An arginine on an exposed strand is the landmark of this site, offering a binder both a positive charge to pair with and a long stem to lean against. It belongs to an NlpC/P60 domain-containing protein from Methylosinus, here the target of a 74-residue minibinder.

The target sequence, which may be one domain of the protein: MTHWSTDYIGLPWRAGGRTRDGVDCYGLARLVYAERLGIDLPGYDESYATAEEWVELAALIDGGLAAGPWREIALDEAREYDGLLFRRGGLATHIGLFVAPGLVLHASAGRASAIQRLERVPLALAKILRHSSRP

The starting binder: DEEDKEFIKLILKALDLLEEMLAKSGEEIAMAIMKFSGGEWILFVYDKEGGLRAYPFKSKEEAEKKAKEIAKQQ

Predicted starting complex, target first:
Amino acid sequence: MTHWSTDYIGLPWRAGGRTRDGVDCYGLARLVYAERLGIDLPGYDESYATAEEWVELAALIDGGLAAGPWREIALDEAREYDGLLFRRGGLATHIGLFVAPGLVLHASAGRASAIQRLERVPLALAKILRHSSRP
Amino acid sequence: DEEDKEFIKLILKALDLLEEMLAKSGEEIAMAIMKFSGGEWILFVYDKEGGLRAYPFKSKEEAEKKAKEIAKQQ
């Protein structure tokens, strides 16, 4: 039996996508959380490919930190399924899921989902997020 | 959990091997077939953008067939 992440590798890219027919970075996280954890992450418009749409996604995430359901996790305490929030400058622009120390599952624009070394992601790691329903 | 830890070790081994193979070959992808302790055969495909994909199979022959299919798309 293989690791849970293998079921989510090679999913095609689609802006605003959140199904196996196509995912974007947040849509991949939504799919995994729904299927593996039974957690329905908050929905938002089907597309967030522009800077304004990323600001709205970042605000959704920030709202989750302020009111729940997210809490911030230290890197040395990160574990599978935790969200990895990446930024360029002061703006969150990408999210992936923690697989193991040094490994992320994510979908980058125009590319199918894959596992990648965290150090090879060309964005700064800003926050690590755990859903409050998880211990 | 024990199988999860073993598969993560296999992923790390695949990354180490395939990064080196791709850097030396100059190709678009590198591939390796590895046996998992649970009896499955895993075809790993590593691309020059740094993404690793894994395809589990019940036999080595099935993994080899998939590898040939991917190689033909190069």
């Amino acid at each position: 039996m293989t690791h849970w992440s293998t079921d989510y590798i090679g999913l095609p890219w689609r802006a605003g996508g959140r199904t196996r027919d196509g995912v974007d970075c947040y849509g991949l996280a939504r799919l995994v959380y729904a299927e593996r954890l039974g957690i329905d992450l908050p929905g938002y418009d089907e597309s967030y490919a522009t800077a304004e749409e990323w600001v709205e996604l970042a605000a959704l995430i920030d709202g989750g930190l302020a009111a729940g359901p997210w809490r911030e996790i230290a890197l040395d305490e990160a574990r599978e399924y935790d969200g990895l929030l990446f930024r360029r400058g002061g703006l969150a622009t990408h999210i992936g899921l923690f697989v193991a120390p040094g490994l992320v599952l994510h979908a980058s624009a125009g590319r199918a989902s894959a596992i990648q070394r965290l150090e090879r992601v060309p964005l700064a790691l800003a926050k690590i997020l755990r859903h409050s329903s998880r211990p | 959990d024990e199988e999860d830890k073993e598969f993560i070790k296999l992923i790390l081994k695949a990354l180490d091997l395939l990064e080196e193979m791709l850097a030396k070959s100059g190709e678009e992808i590198a591939m390796a077939i590895m046996k998992f302790s649970g009896g499955e055969w895993i075809l790993f495909v590593y691309d020059k953008e740094g993404g690793l994909r894994a395809y589990p199979f019940k036999s080595k022959e099935e993994a080899e067939k998939k590898a040939k299919e991917i190689a033909k798309q190069q």

All structures and changes in binding described here are computed by a model, and none is measured in the lab.

That arginine is the target's R117. The binder's first helix meets it with L15, D16 and E19, while F7, I8, I11 and L12 cover the target's N-terminus and a nonpolar patch formed by A100, L103 and I115. The binder's third strand lies alongside the target strand that carries I115. Each mutant is compared with the parent sequence, meaning the best design so far.

What happens with L to Y at position 52? This leucine sits in the third strand, where its backbone hydrogen bonds to that of the target's I115. The replacement is predicted to weaken binding greatly, and the model can no longer place the binder with confidence. Tyrosine has the same backbone groups, so the likely trouble is a side chain that fits poorly where the strands meet.

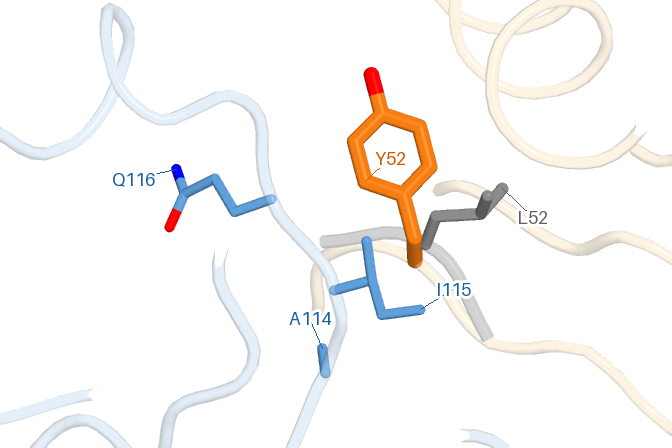
L to Y at position 52, overlaid on the parent's pose, with the old side chain in gray, the new one in orange and target residues A114, I115 and Q116 in blue. In every panel, a dashed line is a polar contact in that particular model; the description keeps to bonds found in a majority of the models.

Does E to A at position 3 make a difference? The glutamate, near the start of the first helix, only grazes the target's M1. Predicted binding is essentially unchanged, and the parent sequence stays. Alanine makes no consistent contact with the target, and the glutamate probably has little to give up.

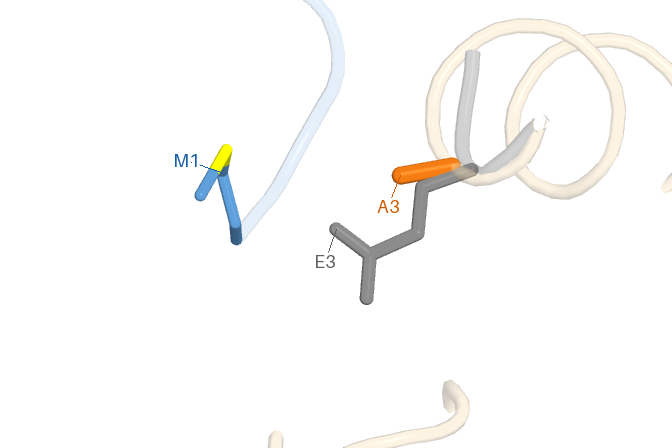
E to A at position 3, beside the target's M1.

How about L to D at position 52, the leucine whose backbone pairs with the target's I115? This mutant is predicted to weaken binding sharply, and no reliable arrangement of the complex emerges. Aspartate is a poor strand former and costly to bury. Together with the tyrosine result, this suggests a need for a nonpolar side chain of about leucine's shape.

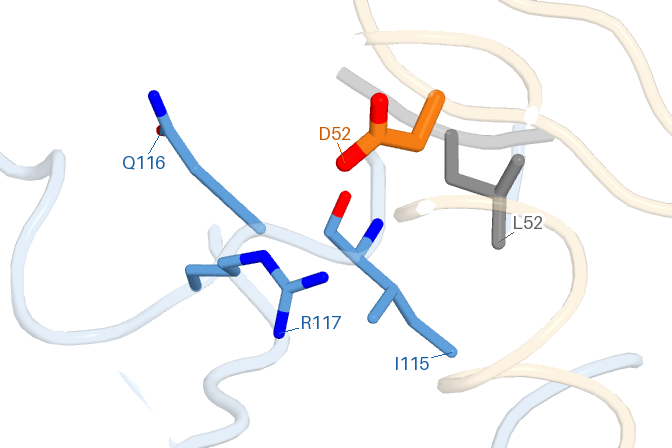
L to D at position 52, overlaid on the parent's pose near the target's I115, Q116 and R117.

What does Y to R at position 46 do? The tyrosine, in the binder's second strand, lightly touches the target's R120. The replacement is predicted to weaken binding and is dropped. The binder's placement becomes uncertain, so contacts offer no explanation, though repulsion between the new arginine and R120 is plausible.

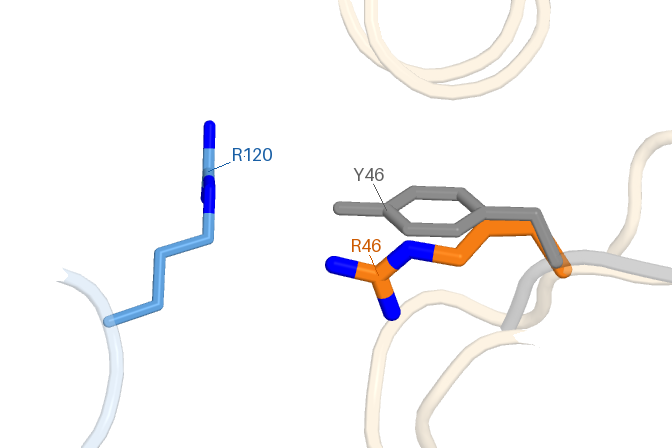
Y to R at position 46, overlaid on the parent's pose next to the target's R120.

What follows from E to H at position 19? This helix glutamate rests against the target's R117 and forms salt bridges with both R117 and R120. Binding is predicted to weaken, with no trustworthy model of the complex. Histidine is mostly uncharged at neutral pH, so it probably cannot stand in for a carboxylate between arginines.

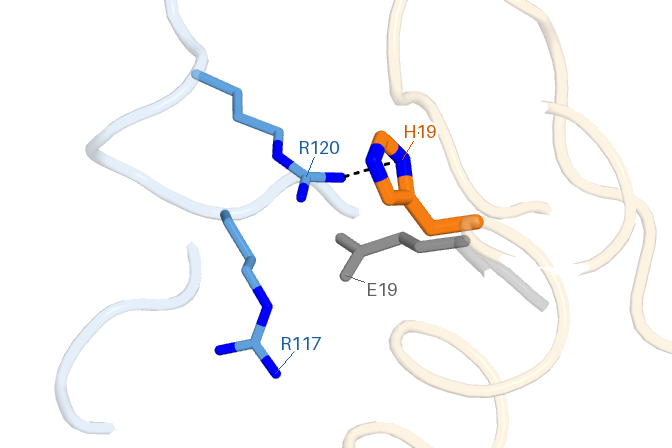
E to H at position 19, with the target's R117 and R120.

And L to E at position 15, one helical turn earlier, where the leucine lies against the target's R117? The mutant is predicted to weaken binding severely, and the model settles on no dependable binding mode. An acid beside an arginine can form a salt bridge, but this spot likely needs a nonpolar surface against the arginine's stem. The starting design remains the parent sequence.

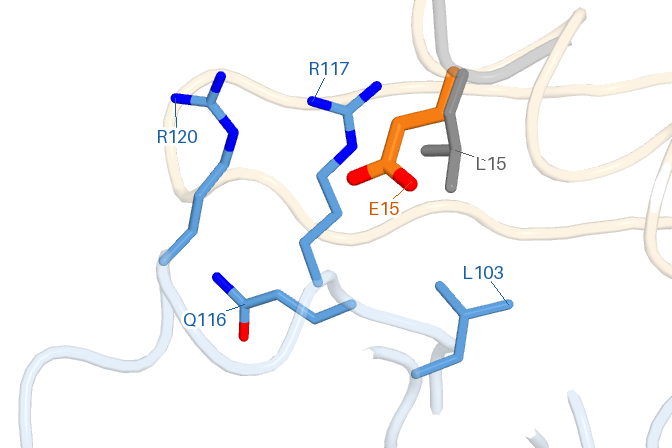
L to E at position 15, among the target's L103, Q116, R117 and R120.

What comes of G to L at position 51? The glycine, in the third strand, makes only glancing contact with the target's A114 and I115. This replacement is predicted to strengthen binding, and the mutant becomes the parent sequence. Leucine packs against the target's R111, A114 and Q116, apparently filling space that glycine leaves empty. Elsewhere, the binder's L52 now packs against I115, its P56 meets T6, and its K48 gains a backbone hydrogen bond to R120, while its F7 loses contact with T6. A stiffer strand may also help, since glycine is unusually flexible.

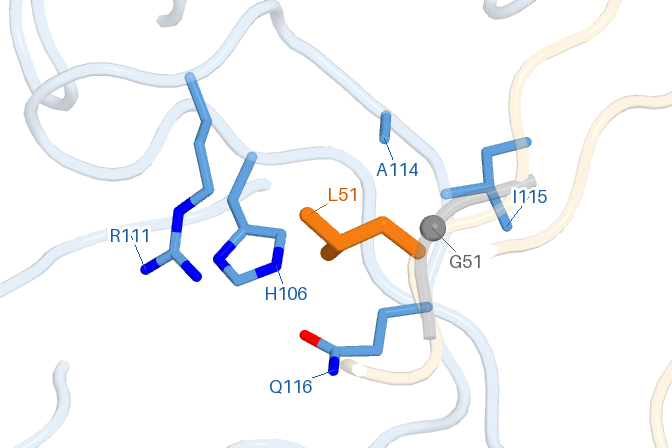
G to L at position 51, with the target's H106, R111, A114, I115 and Q116.

How does I to R at position 11 fare? In the parent sequence, this helix isoleucine just brushes the target's L103 and I115. Binding is predicted to weaken greatly, so isoleucine stays. The arginine does hydrogen bond to the target's S5 and T6 and lies against I115, but these contacts probably cannot repay the cost of putting a charge in largely nonpolar surroundings.

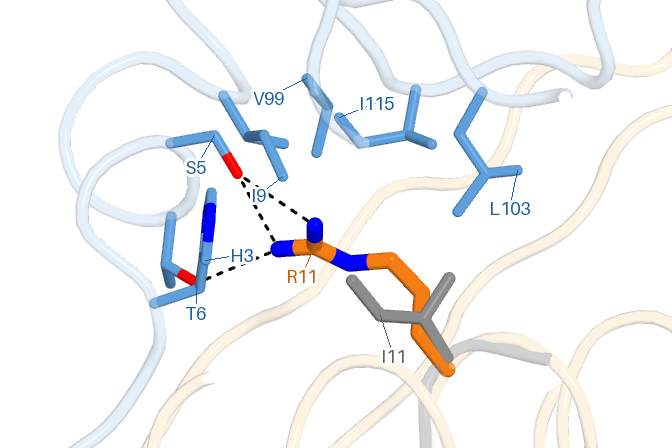
I to R at position 11, surrounded by the target's H3, S5, T6, I9, V99, L103 and I115.

What if E to A at position 19 comes together with L to F at position 52? The glutamate packs and forms a salt bridge with the target's R117, and the leucine meets the target's I115 through both backbone and side chain. The pair is predicted to weaken binding by a wide margin, leaving the binder without a credible docked position. A lost charge pair and an ill-fitting ring would each agree with earlier mutants, but their effects cannot be separated here.

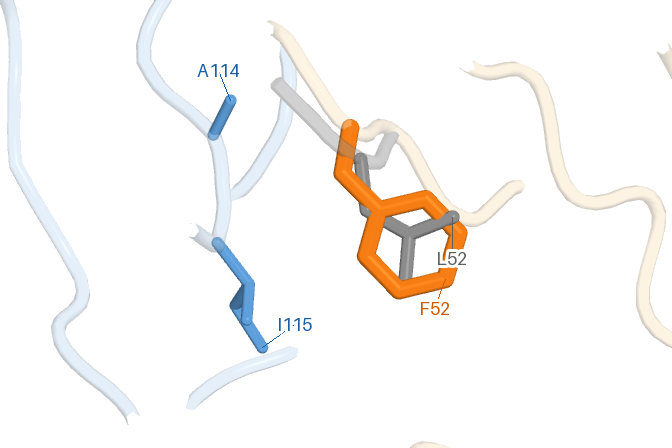
L to F at position 52, overlaid on the parent's pose beside the target's A114 and I115.

What about D to Q at position 16 with P to S at position 56? The helix aspartate forms a salt bridge with the target's R117, while the third-strand proline sits against the target's T6. This mutant is predicted to weaken binding, and neither replacement is kept. Glutamine hardly reaches R117, and serine holds no lasting contact with the target. Either loss, or both, could be responsible.

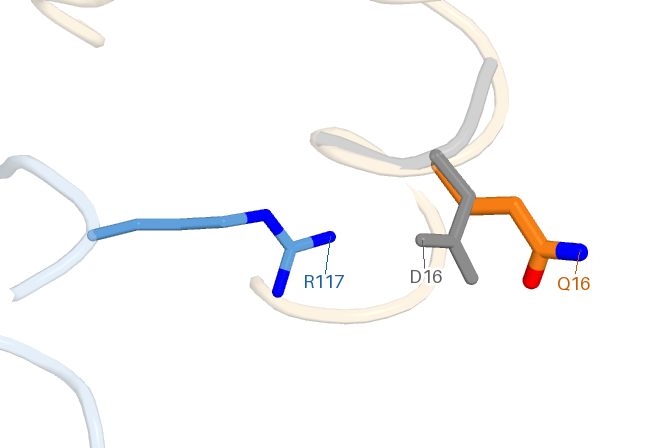
D to Q at position 16, facing the target's R117.

Where does L to Y at position 12 lead? This helix leucine packs against the target's L103. The replacement is predicted to strengthen binding and joins the parent sequence. Tyrosine keeps the L103 contact and adds a hydrogen bond to the backbone of the target's P101, so it likely suits a spot where nonpolar surface borders exposed backbone. The binder's F36 also picks up the target's M1, and its D4 is no longer close to the like-charged E80.

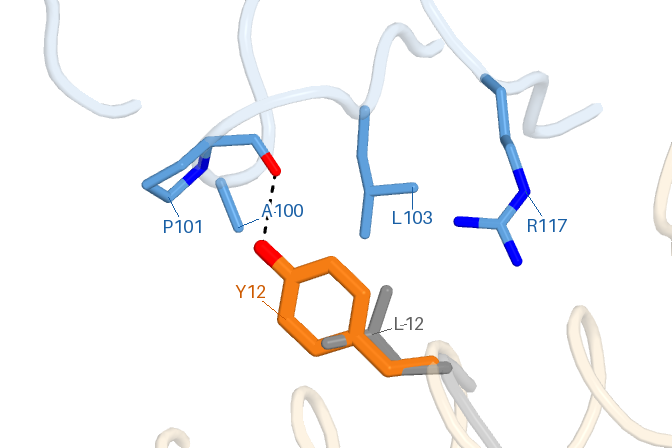
L to Y at position 12, with the target's A100, P101, L103 and R117.

What is the effect of R to Q at position 53, where the third-strand arginine leans on the target's I9? Binding is predicted to strengthen, and this mutant is the new parent sequence. Glutamine still touches I9 and also hydrogen bonds to the target's backbone at G10 and S113, although the binder's E49 stops packing against R111. The shorter, neutral amide can both donate and accept hydrogen bonds, and it seems to have a suitable reach for these loops.

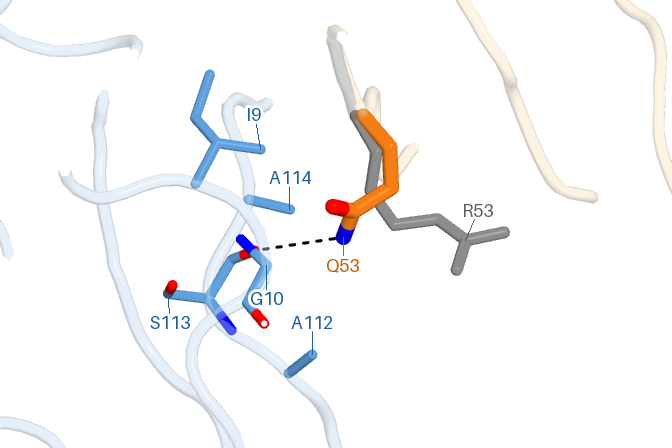
R to Q at position 53, near the target's I9, G10, A112, S113 and A114.

Does E to D at position 49 matter? This loop glutamate makes a salt bridge with the target's R111 and a backbone hydrogen bond to its Q116. Predicted binding stays about level, so glutamate is retained. Aspartate makes the same interactions, which suggests that the loop accommodates an acid of either length.

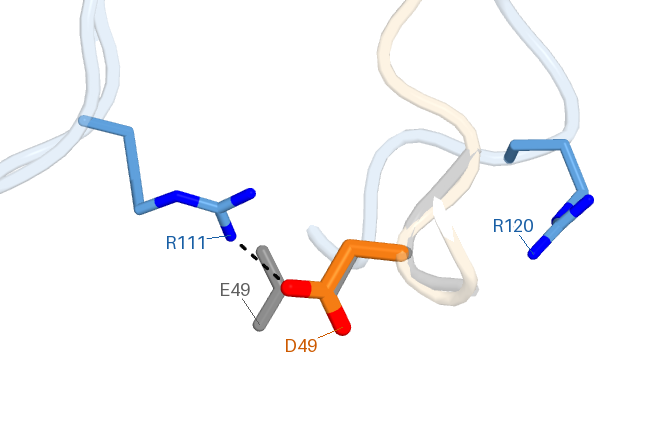
E to D at position 49, with the target's R111 and R120.

And next door, K to R at position 48? The lysine's link to the target is a backbone hydrogen bond with R120. The model predicts no real change in binding, and the parent sequence stands. Arginine preserves both that bond and the positive charge, which probably explains the tie. The binder's F36 loses touch with the target's M1 at no evident cost.

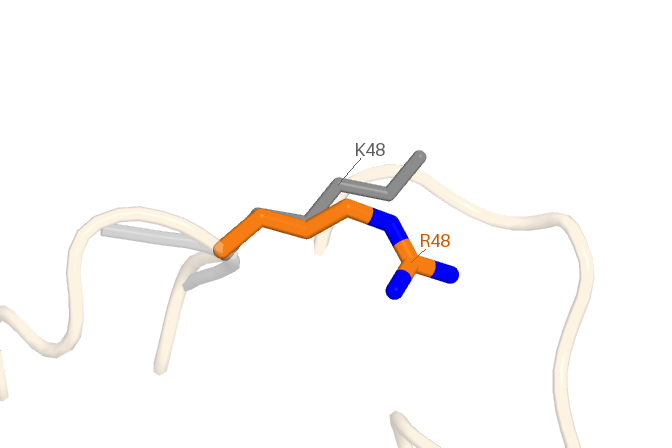
K to R at position 48, with no target residue near enough to be shown.

What do E to I at position 40 and A to I at position 54 do together? The second-strand glutamate skims the target's M1 and T2, and the third-strand alanine scarcely meets its I9. The combination is predicted to strengthen binding, and both replacements are carried forward. I40 now packs against M1 and I54 against I9. The binder's E3 also settles against M1, while its F36 gives up M1 and T2. Isoleucine adds nonpolar surface and favors strands, a plausible benefit at either position, but neither replacement is tested alone.

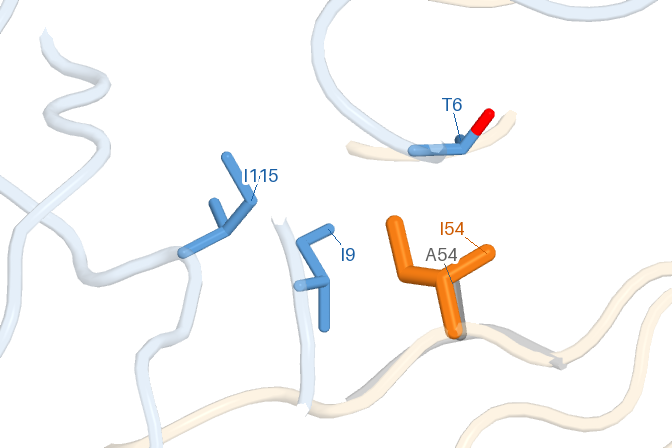
A to I at position 54, with the target's T6, I9 and I115.

How does L to F at position 51 turn out? The leucine lies against the target's R111, A114 and Q116. This replacement is predicted to weaken binding, so leucine stays. Phenylalanine keeps those contacts and reaches the target's H106, and the binder's G50 gains a backbone hydrogen bond with R117. However, the binder's I11 and E19 stop packing against L103 and R117 respectively, and its Y46 loses a hydrogen bond to R120. The larger ring may gain local contact by nudging the rest of the binder out of place.

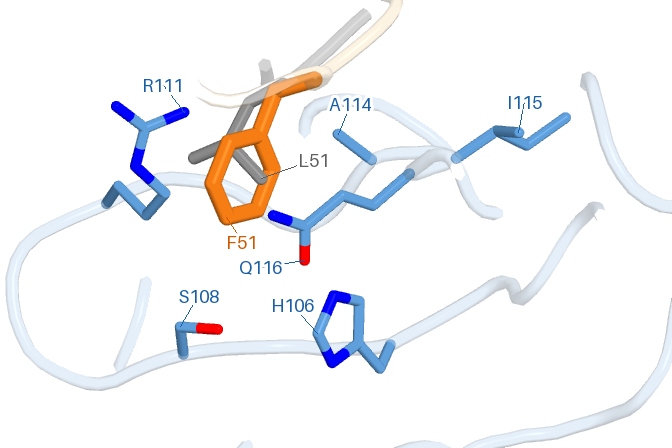
L to F at position 51, among the target's H106, S108, R111, A114, I115 and Q116.

The best design overall carries Y12, I40, L51, Q53 and I54. It has a confidently modelled interface and is predicted to bind far more strongly than the start.

Its sequence: DEEDKEFIKLIYKALDLLEEMLAKSGEEIAMAIMKFSGGIWILFVYDKEGLLQIYPFKSKEEAEKKAKEIAKQQ

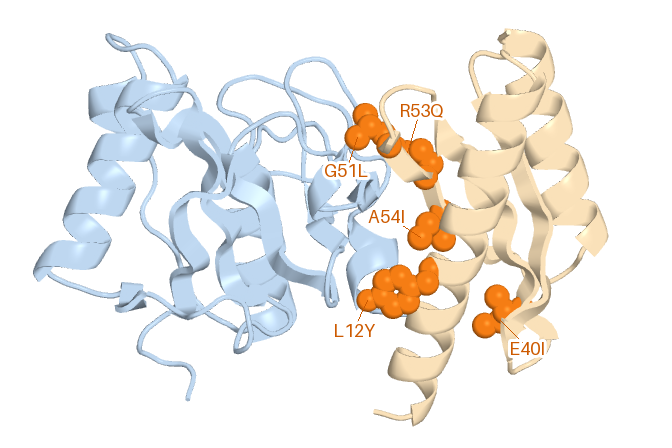
The whole final complex, with the target in pale blue, the binder in pale orange and the side chains that differ from the start as orange spheres.

The predictions favor a binder that holds this target with a helix and a strand. On the helix, F7, I8 and I11 supply nonpolar cover for the target's N-terminus, A100 and L103, and tyrosine at position 12 combines packing with a hydrogen bond to the target's backbone. The target's R117 is best met by leucine at position 15, flanked by acids at 16 and 19. Its R120 takes a hydrogen bond from the binder's Y46, and its R111 pairs with the binder's D47 and either acid at 49.

Along the binder's third strand, the model prefers leucine at 51 to fill space, leucine at 52 where the backbones pair, and glutamine at 53 to bond with the target's loops. Isoleucines at 40 and 54 are favored as a pair, covering the target's M1 and I9. The predictions argue against charges at binder positions 11, 15 and 52, aromatic rings at 51 and 52, arginine at 46, and removing the acids that face the target's R117.